User: The target is a CxxC motif-containing protein from Clostridium.

Target sequence: MIDKLICTVCPTACKISITENKEGNYQVAGNRCEKGKNYAIQEIENPVRIFTTTINIKGGNIKRLPVRSKEPVSKSIVTDLVKPVKEIEINAPVKKGDIIIENILGLGIDIVASRSVNIDDNY

Starting minibinder: SKLRDVFGYVVFELEYVIYLEDDKELKRIFRELMKMEKNPSPKALRKVALKTISGFKKVRGYVKDEDLKDDLRKYIVNLNDAVIILDEMIAQ

Co-folded model of the target and the binder:
Amino acid sequence: MIDKLICTVCPTACKISITENKEGNYQVAGNRCEKGKNYAIQEIENPVRIFTTTINIKGGNIKRLPVRSKEPVSKSIVTDLVKPVKEIEINAPVKKGDIIIENILGLGIDIVASRSVNIDDNY
Amino acid sequence: SKLRDVFGYVVFELEYVIYLEDDKELKRIFRELMKMEKNPSPKALRKVALKTISGFKKVRGYVKDEDLKDDLRKYIVNLNDAVIILDEMIAQ
Repeated sequence: MIDKLICTVCPTACKISITENKEGNYQVAGNRCEKGKNYAIQEIENPVRIFTTTINIKGGNIKRLPVRSKEPVSKSIVTDLVKPVKEIEINAPVKKGDIIIENILGLGIDIVASRSVNIDDNY
Repeated sequence: SKLRDVFGYVVFELEYVIYLEDDKELKRIFRELMKMEKNPSPKALRKVALKTISGFKKVRGYVKDEDLKDDLRKYIVNLNDAVIILDEMIAQ
């Protein structure tokens, strides 16, 4: 089977082709470096993504707080995280990097603030 | 549907970026996108996706946050793929 993907390791954005041979080994073409080859194999075997979304924040100078997973998570669970995270409402202030949700769904993954949000001084 | 999935994806990327970076052009694009929320069309969504690609490239050029720069690079790649999907829908 041939899989094709775009490498996101660097700005070159190599177009990579991956073929699995009869012995179960991957043959990778189109990469310009070993990092691109390793990325391609990882993407086939265990695709991971940084989860990102926004949640409601009260009392802040903005109404929505962008949040992200502290570590990459399996692509297969990314959509499962949206609803539980979006149901969270927090109060300002927060600082970038603050843990918003610890160990979400028991997965060992923290959700952290992507930016700081100050208290809104205006009533 | 595949069109609804593409719409949702563009919404997620734009929403995340506009709350990280206060860019007036991206906010205008987001308002345009949300006008089609009930009834997205492949042609209208394609136009918004192209505007979003341009807007993300601009923001990536001036932001200092390395996490945001990397997110924008990945988002642009994904938006280009979305345009290909939308082109296929239009051609049918």

The structures and affinities discussed here are all predictions, with no measurements behind them.

What does V6I/Y19F do to the binder?

Model: It lowers predicted affinity. In the starting design, Tyr19 on helix 1 lies against the target's Thr54, Arg64 and Pro66, while binder Val6 has no lasting contact. The candidate cannot be placed reliably, so neither mutation can be singled out.

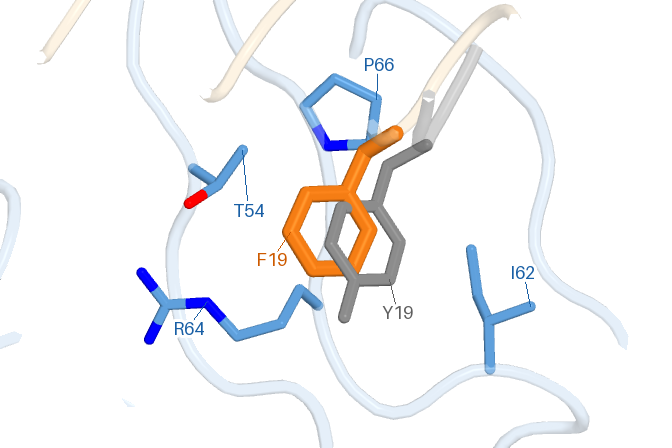
Y19F near target Thr54, Ile62, Arg64 and Pro66, with the old side chain gray, the new one orange and target residues blue. Throughout, dashed lines are the polar contacts of just the one model drawn; the text follows the consensus of the predictions, so the two can differ.

User: And D71Y/R73E, on helix 4?

Model: Predicted affinity is lower than for the start. Binder Asp71 forms a salt bridge with target Arg68, and binder Arg73 hydrogen-bonds to the target backbone at Thr8 and Cys10. Removing one charge and reversing the other probably disrupts both, though the new pose is uncertain.

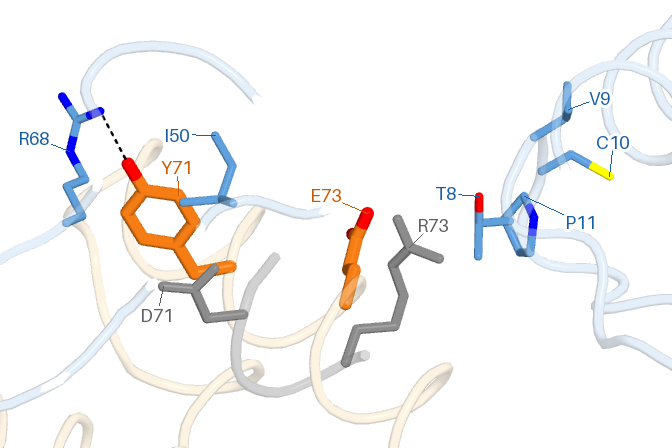
D71Y/R73E with target Thr8, Cys10 and Arg68.

User: What about Y75N?

Model: Predicted affinity is much lower. Binder Tyr75 hydrogen-bonds to target Thr52, which the shorter asparagine may not reach. No dependable pose is available to confirm this.

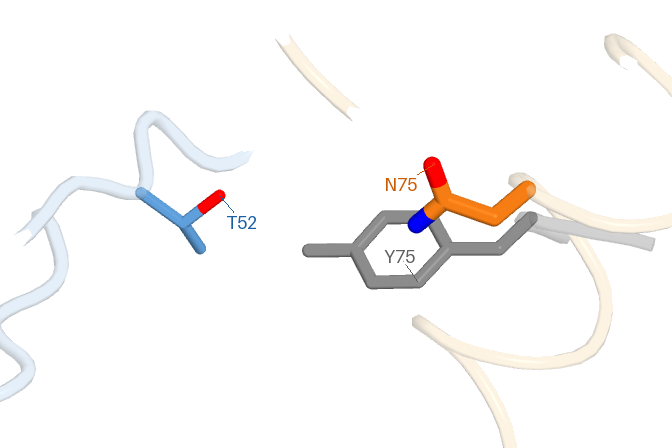
Y75N overlaid on the earlier pose, beside target Thr52.

User: How does Y16F/P40I fare?

Model: It has far lower predicted affinity and no trustworthy pose. Binder Tyr16 nestles among target Thr52, Thr53, Pro66 and Ser114, hydrogen-bonding to the last. Phenylalanine lacks its hydroxyl, but replacing Pro40, in a binder loop without steady target contact, could also disturb the fold.

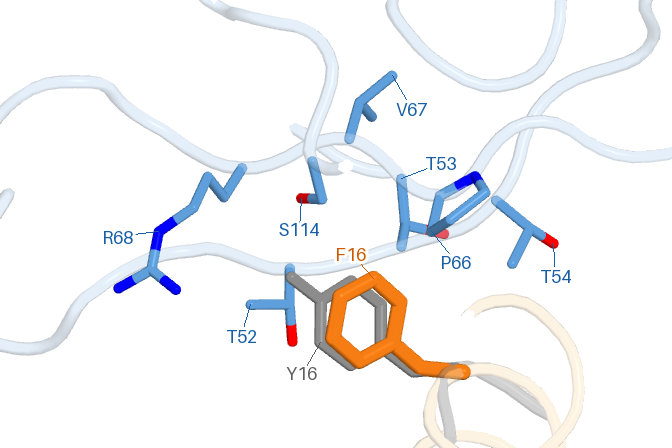
Y16F overlaid on the earlier pose, among target Thr52, Thr53, Pro66 and Ser114.

User: What happens with F12A/L20M?

Model: Predicted affinity is much higher, making this the best design so far, and both mutations carry forward. On helix 1, Phe12 touches target Val82, whereas Ala12 meets Thr53 too, suggesting that a small residue seats more closely. Binder Met20 keeps leucine's contacts with target Pro66, Ser114 and Arg115, and binder Asp67 gains a salt bridge to target Lys96. Either mutation could be responsible.

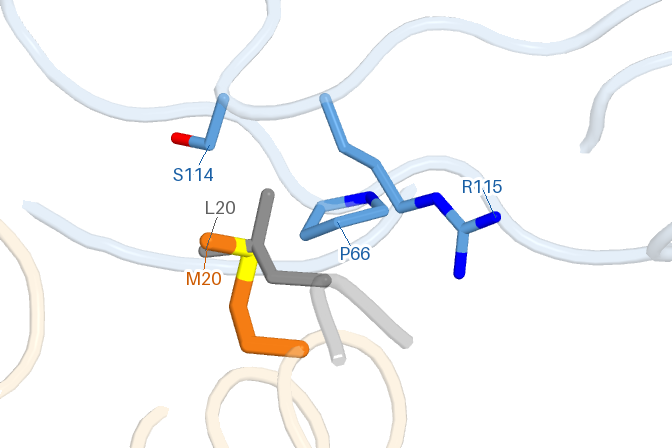
L20M beside target Pro66, Ser114 and Arg115.

User: On that background, what does R73K do?

Model: Predicted affinity is essentially unchanged, so arginine stays. Binder Arg73 here hydrogen-bonds to the target backbone at Cys7 and Cys10 and touches Thr8. Lysine keeps only the Cys10 bond, which, together with its positive charge, may be enough.

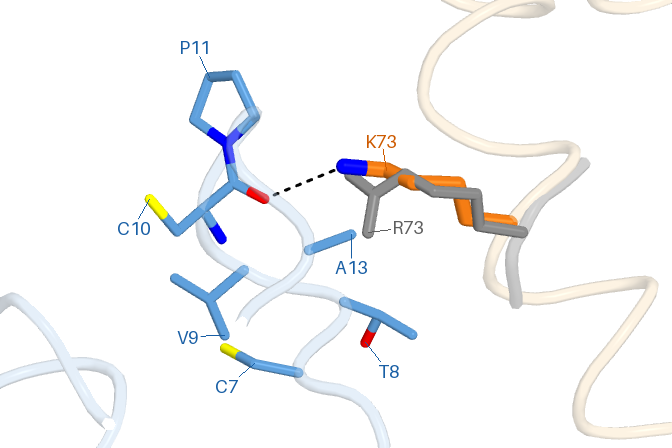
R73K near target Cys7, Thr8 and Cys10.

User: And Y9L/E13L?

Model: This candidate's predicted affinity is lower. Binder Tyr9 rests on Val78 and Thr79 in a target helix, contacts that leucine loses here. Binder Leu13 only grazes target Thr52, where glutamate makes a hydrogen bond. The two effects cannot be separated.

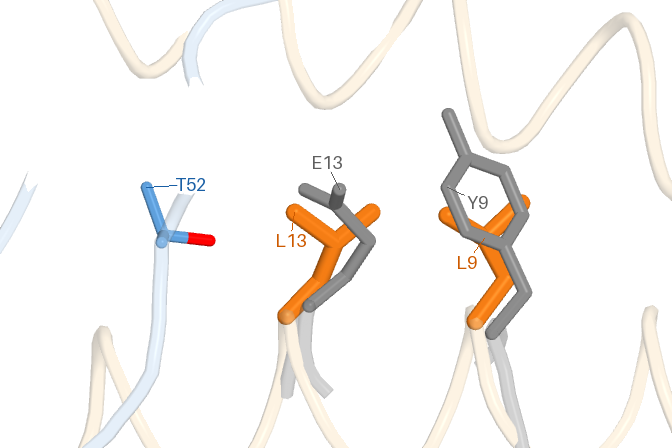
Y9L/E13L near target Thr52, with the old binder overlaid on the new pose.

User: What comes of D67L/D81S?

Model: Predicted affinity drops. Both helix 4 aspartates lose salt bridges: Asp67 with target Lys96, and Asp81 with target Arg49 and Lys75. Their neutral replacements hardly reach the target, suggesting that these basic patches prefer acidic partners.

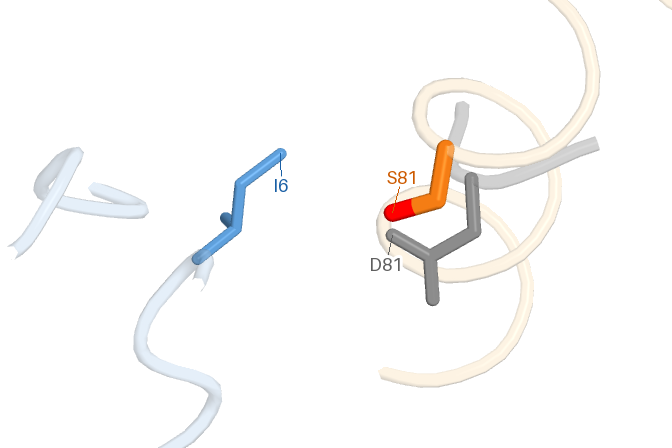
D81S near target Ile6, with the old binder overlaid on the new pose.

User: How about E15Q/Y75F?

Model: The pair lowers predicted affinity. Binder Gln15 keeps glutamate's hydrogen bond to target Thr54 but cannot form its salt bridges with Arg64 and Lys86. Binder Phe75 retains tyrosine's contact with target Thr52 but loses Ile50. Charge, packing or both may matter.

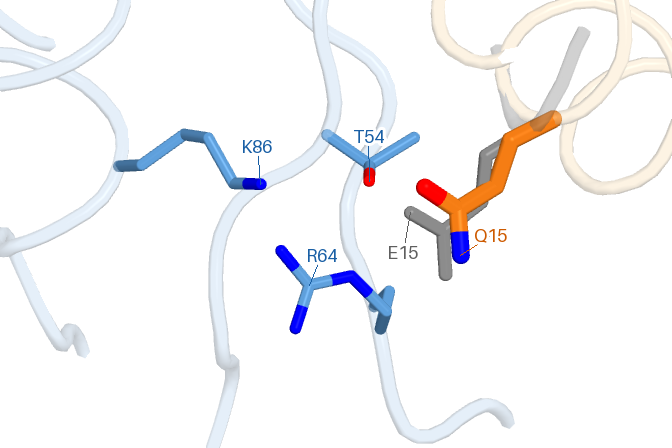
E15Q with target Thr54, Arg64 and Lys86.

User: What does Y9L/Y19F give?

Model: A much lower predicted affinity. Binder Leu9 keeps target Thr79 but loses Val78, while binder Phe19 trades target Thr54 and Arg64 for Ile62 and loses the backbone hydrogen bond to Arg115. Both mutations appear in earlier unfavorable pairs, but neither is isolated.

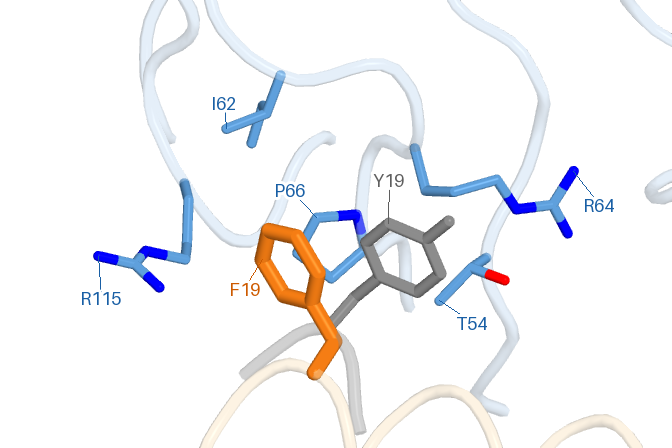
Y19F among target Thr54, Ile62, Arg64, Pro66 and Arg115.

User: And Y19E/A82L?

Model: Predicted affinity falls sharply. Binder Glu19 leaves tyrosine's place against target Thr54 and Pro66 and bonds to the backbone of Lys63 and Arg64. The pose shifts, separating binder Glu15 from target Lys86. Binder Leu82 merely brushes target Thr79, where alanine has no steady contact, so the missing ring is a plausible but unproven cause.

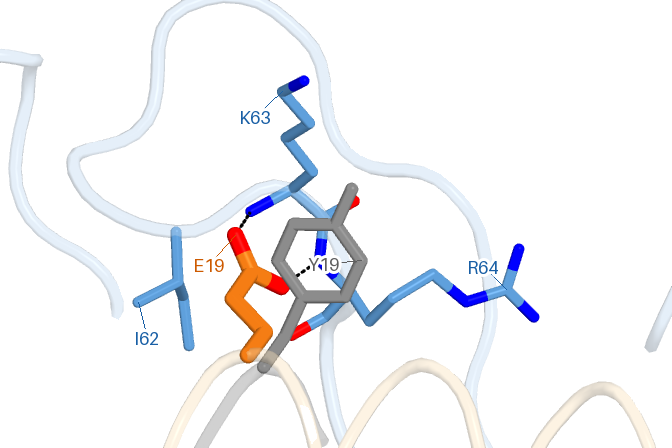
Y19E near target Ile62, Lys63 and Arg64, with the old binder overlaid on the new pose.

User: What about Y16R/Y19F?

Model: Predicted affinity is far lower. The two binder tyrosines share target Pro66 and cover the neighboring strands. A flexible, charged arginine probably fits there poorly, although the pose is unreliable and Y19F may contribute.

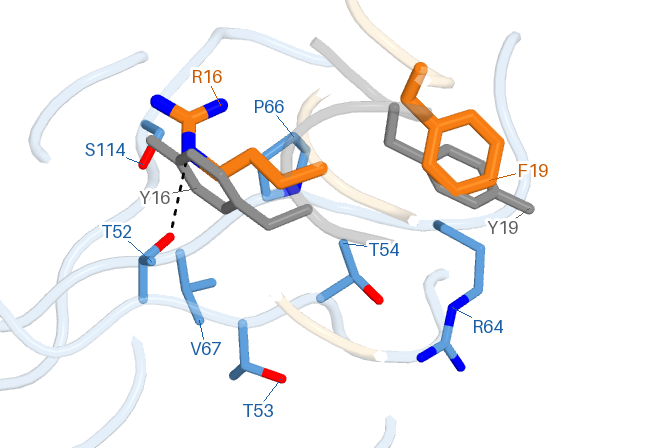
Y16R/Y19F with target Thr52, Thr54, Arg64, Pro66 and Ser114.

User: How does V11D do?

Model: It lowers predicted affinity greatly. Binder Val11 only skims target Lys86, whereas aspartate forms a salt bridge with it. However, the binder shifts: its Glu15 loses bonds to target Lys86 and Thr54, and its Tyr16 leaves target Thr52. The new acid may compete with Glu15 for the same lysine.

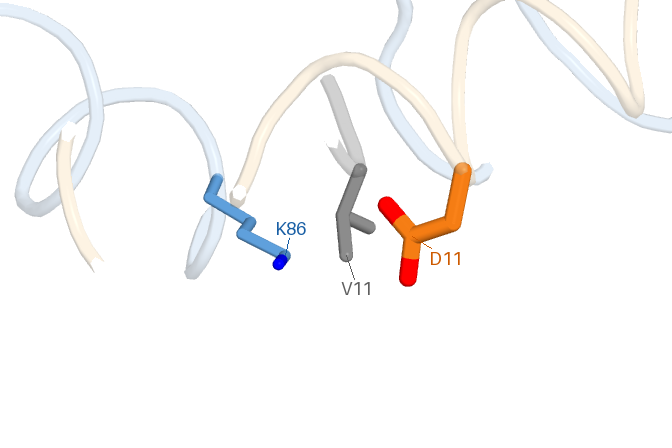
V11D beside target Lys86.

User: And A44S/V77A?

Model: Predicted affinity ends up much lower. Binder Val77 leans on target Arg49, a contact the smaller alanine loses. Position 44, on binder helix 3, has no steady target contact either way, though serine might destabilize that helix.

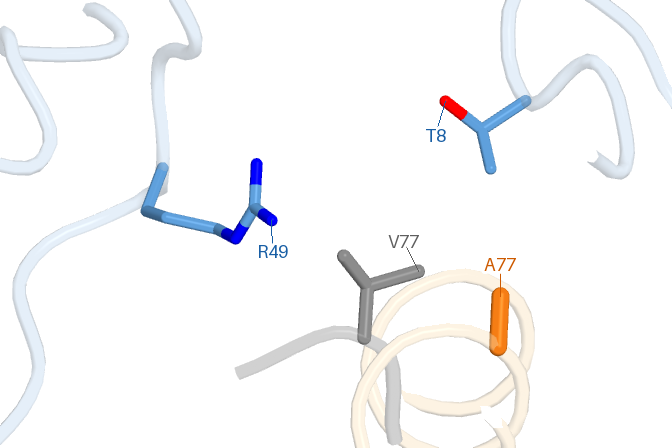
V77A with target Thr8 and Arg49.

User: What is the effect of K74N?

Model: A large drop in predicted affinity. Binder Lys74 touches target Thr8, while asparagine meets Ile50 and Thr52 in a shifted pose. As with V11D, binder Glu15 loses its bonds to target Thr54 and Lys86, so the rearrangement seems to cost more than it gains.

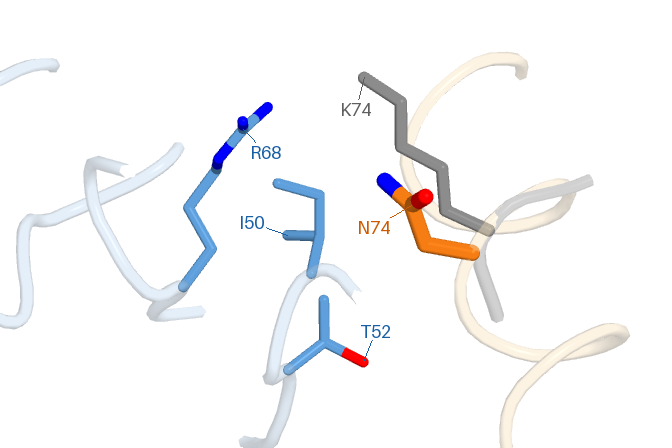
K74N near target Ile50, Thr52 and Arg68, with the old binder overlaid on the new pose.

User: How about Y19W/D81Y?

Model: This candidate has far lower predicted affinity. Binder Trp19 preserves tyrosine's contacts and adds target Ile62, but binder Tyr81 gives up aspartate's salt bridges to target Arg49 and Lys75. That points toward the lost acid, without clearing tryptophan.

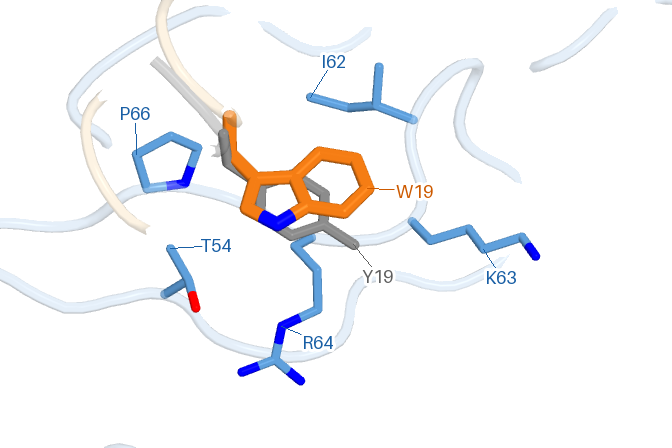
Y19W among target Thr54, Ile62, Arg64 and Pro66.

User: And E13D/Y75W?

Model: Predicted affinity is much lower, and the binder's placement is uncertain. Its Asp13 may be too short for glutamate's bond to target Thr52, and its Trp75 too bulky for tyrosine's place against target Ile50 and Thr52.

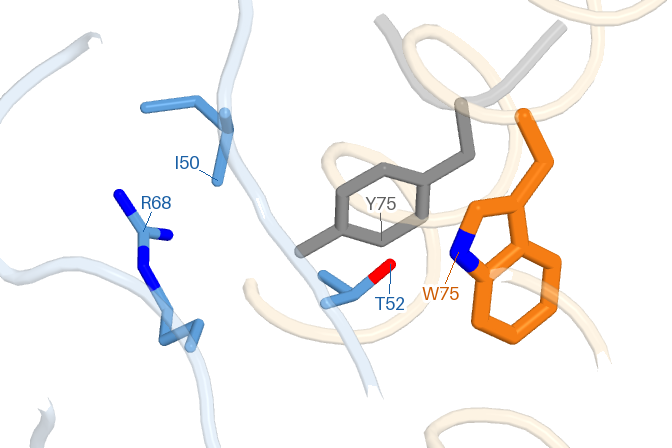
Y75W overlaid on the earlier pose, near target Ile50, Thr52 and Arg68.

User: What does E13I do?

Model: Predicted affinity is higher than for the best design so far, and the mutation is kept. Binder Ile13 gives up the hydrogen bond to target Thr52 and scarcely touches it, while binder Tyr16 gains contact with target Arg68. That neighboring adjustment may help, but the contacts do not fully explain the gain.

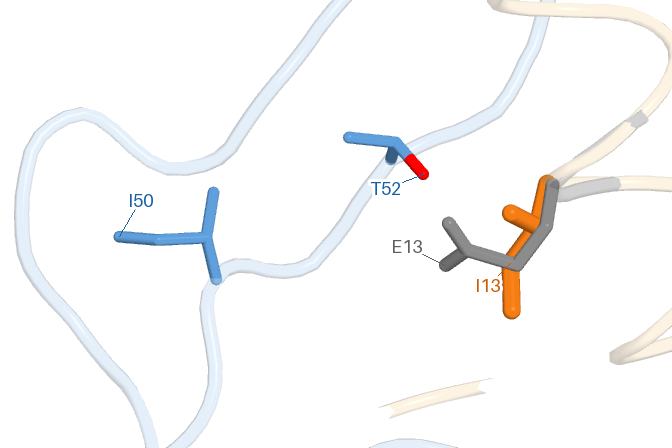
E13I beside target Ile50 and Thr52.

User: Which candidate is best overall?

Model: The one carrying F12A/E13I/L20M, with much higher predicted affinity than the start and a confidently modelled interface.

Its sequence: SKLRDVFGYVVAILEYVIYMEDDKELKRIFRELMKMEKNPSPKALRKVALKTISGFKKVRGYVKDEDLKDDLRKYIVNLNDAVIILDEMIAQ

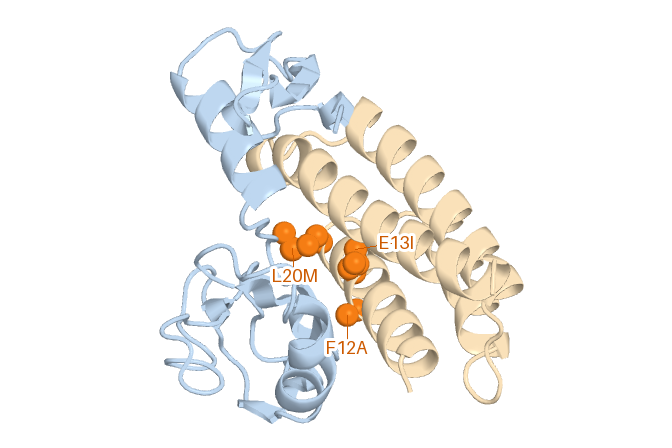
The whole final complex, with the target pale blue, the binder pale orange and side chains that differ from the start as orange spheres.

User: What does this target want from a binder?

Model: The predictions favor aromatic packing on the target's strands, flanked by complementary charges. On binder helix 1, that means Tyr16 and Tyr19 around target Pro66, Glu15 reaching target Thr54 and Lys86, and Tyr9 against target Val78 and Thr79. The binder's small Ala12 and flexible, hydrophobic Met20 are favored as a pair, and isoleucine is preferred to glutamate at 13.

On binder helix 4, they favor Tyr75 against target Ile50 and Thr52, Lys74 by target Thr8, and arginine or lysine at 73 facing the backbone of the target's CxxC motif. Binder Val77 adds packing, while aspartates at 71, 81 and perhaps 67 meet the target's basic residues. Many of these preferences rest on paired mutations, so they are less certain individually.

The predictions argue against replacing the interface tyrosines, neutralizing the salt-bridging acids, or putting aspartate at binder position 11 or asparagine at 74. A new contact can be a poor trade when it pulls the binder's Glu15 and Tyr16 out of place.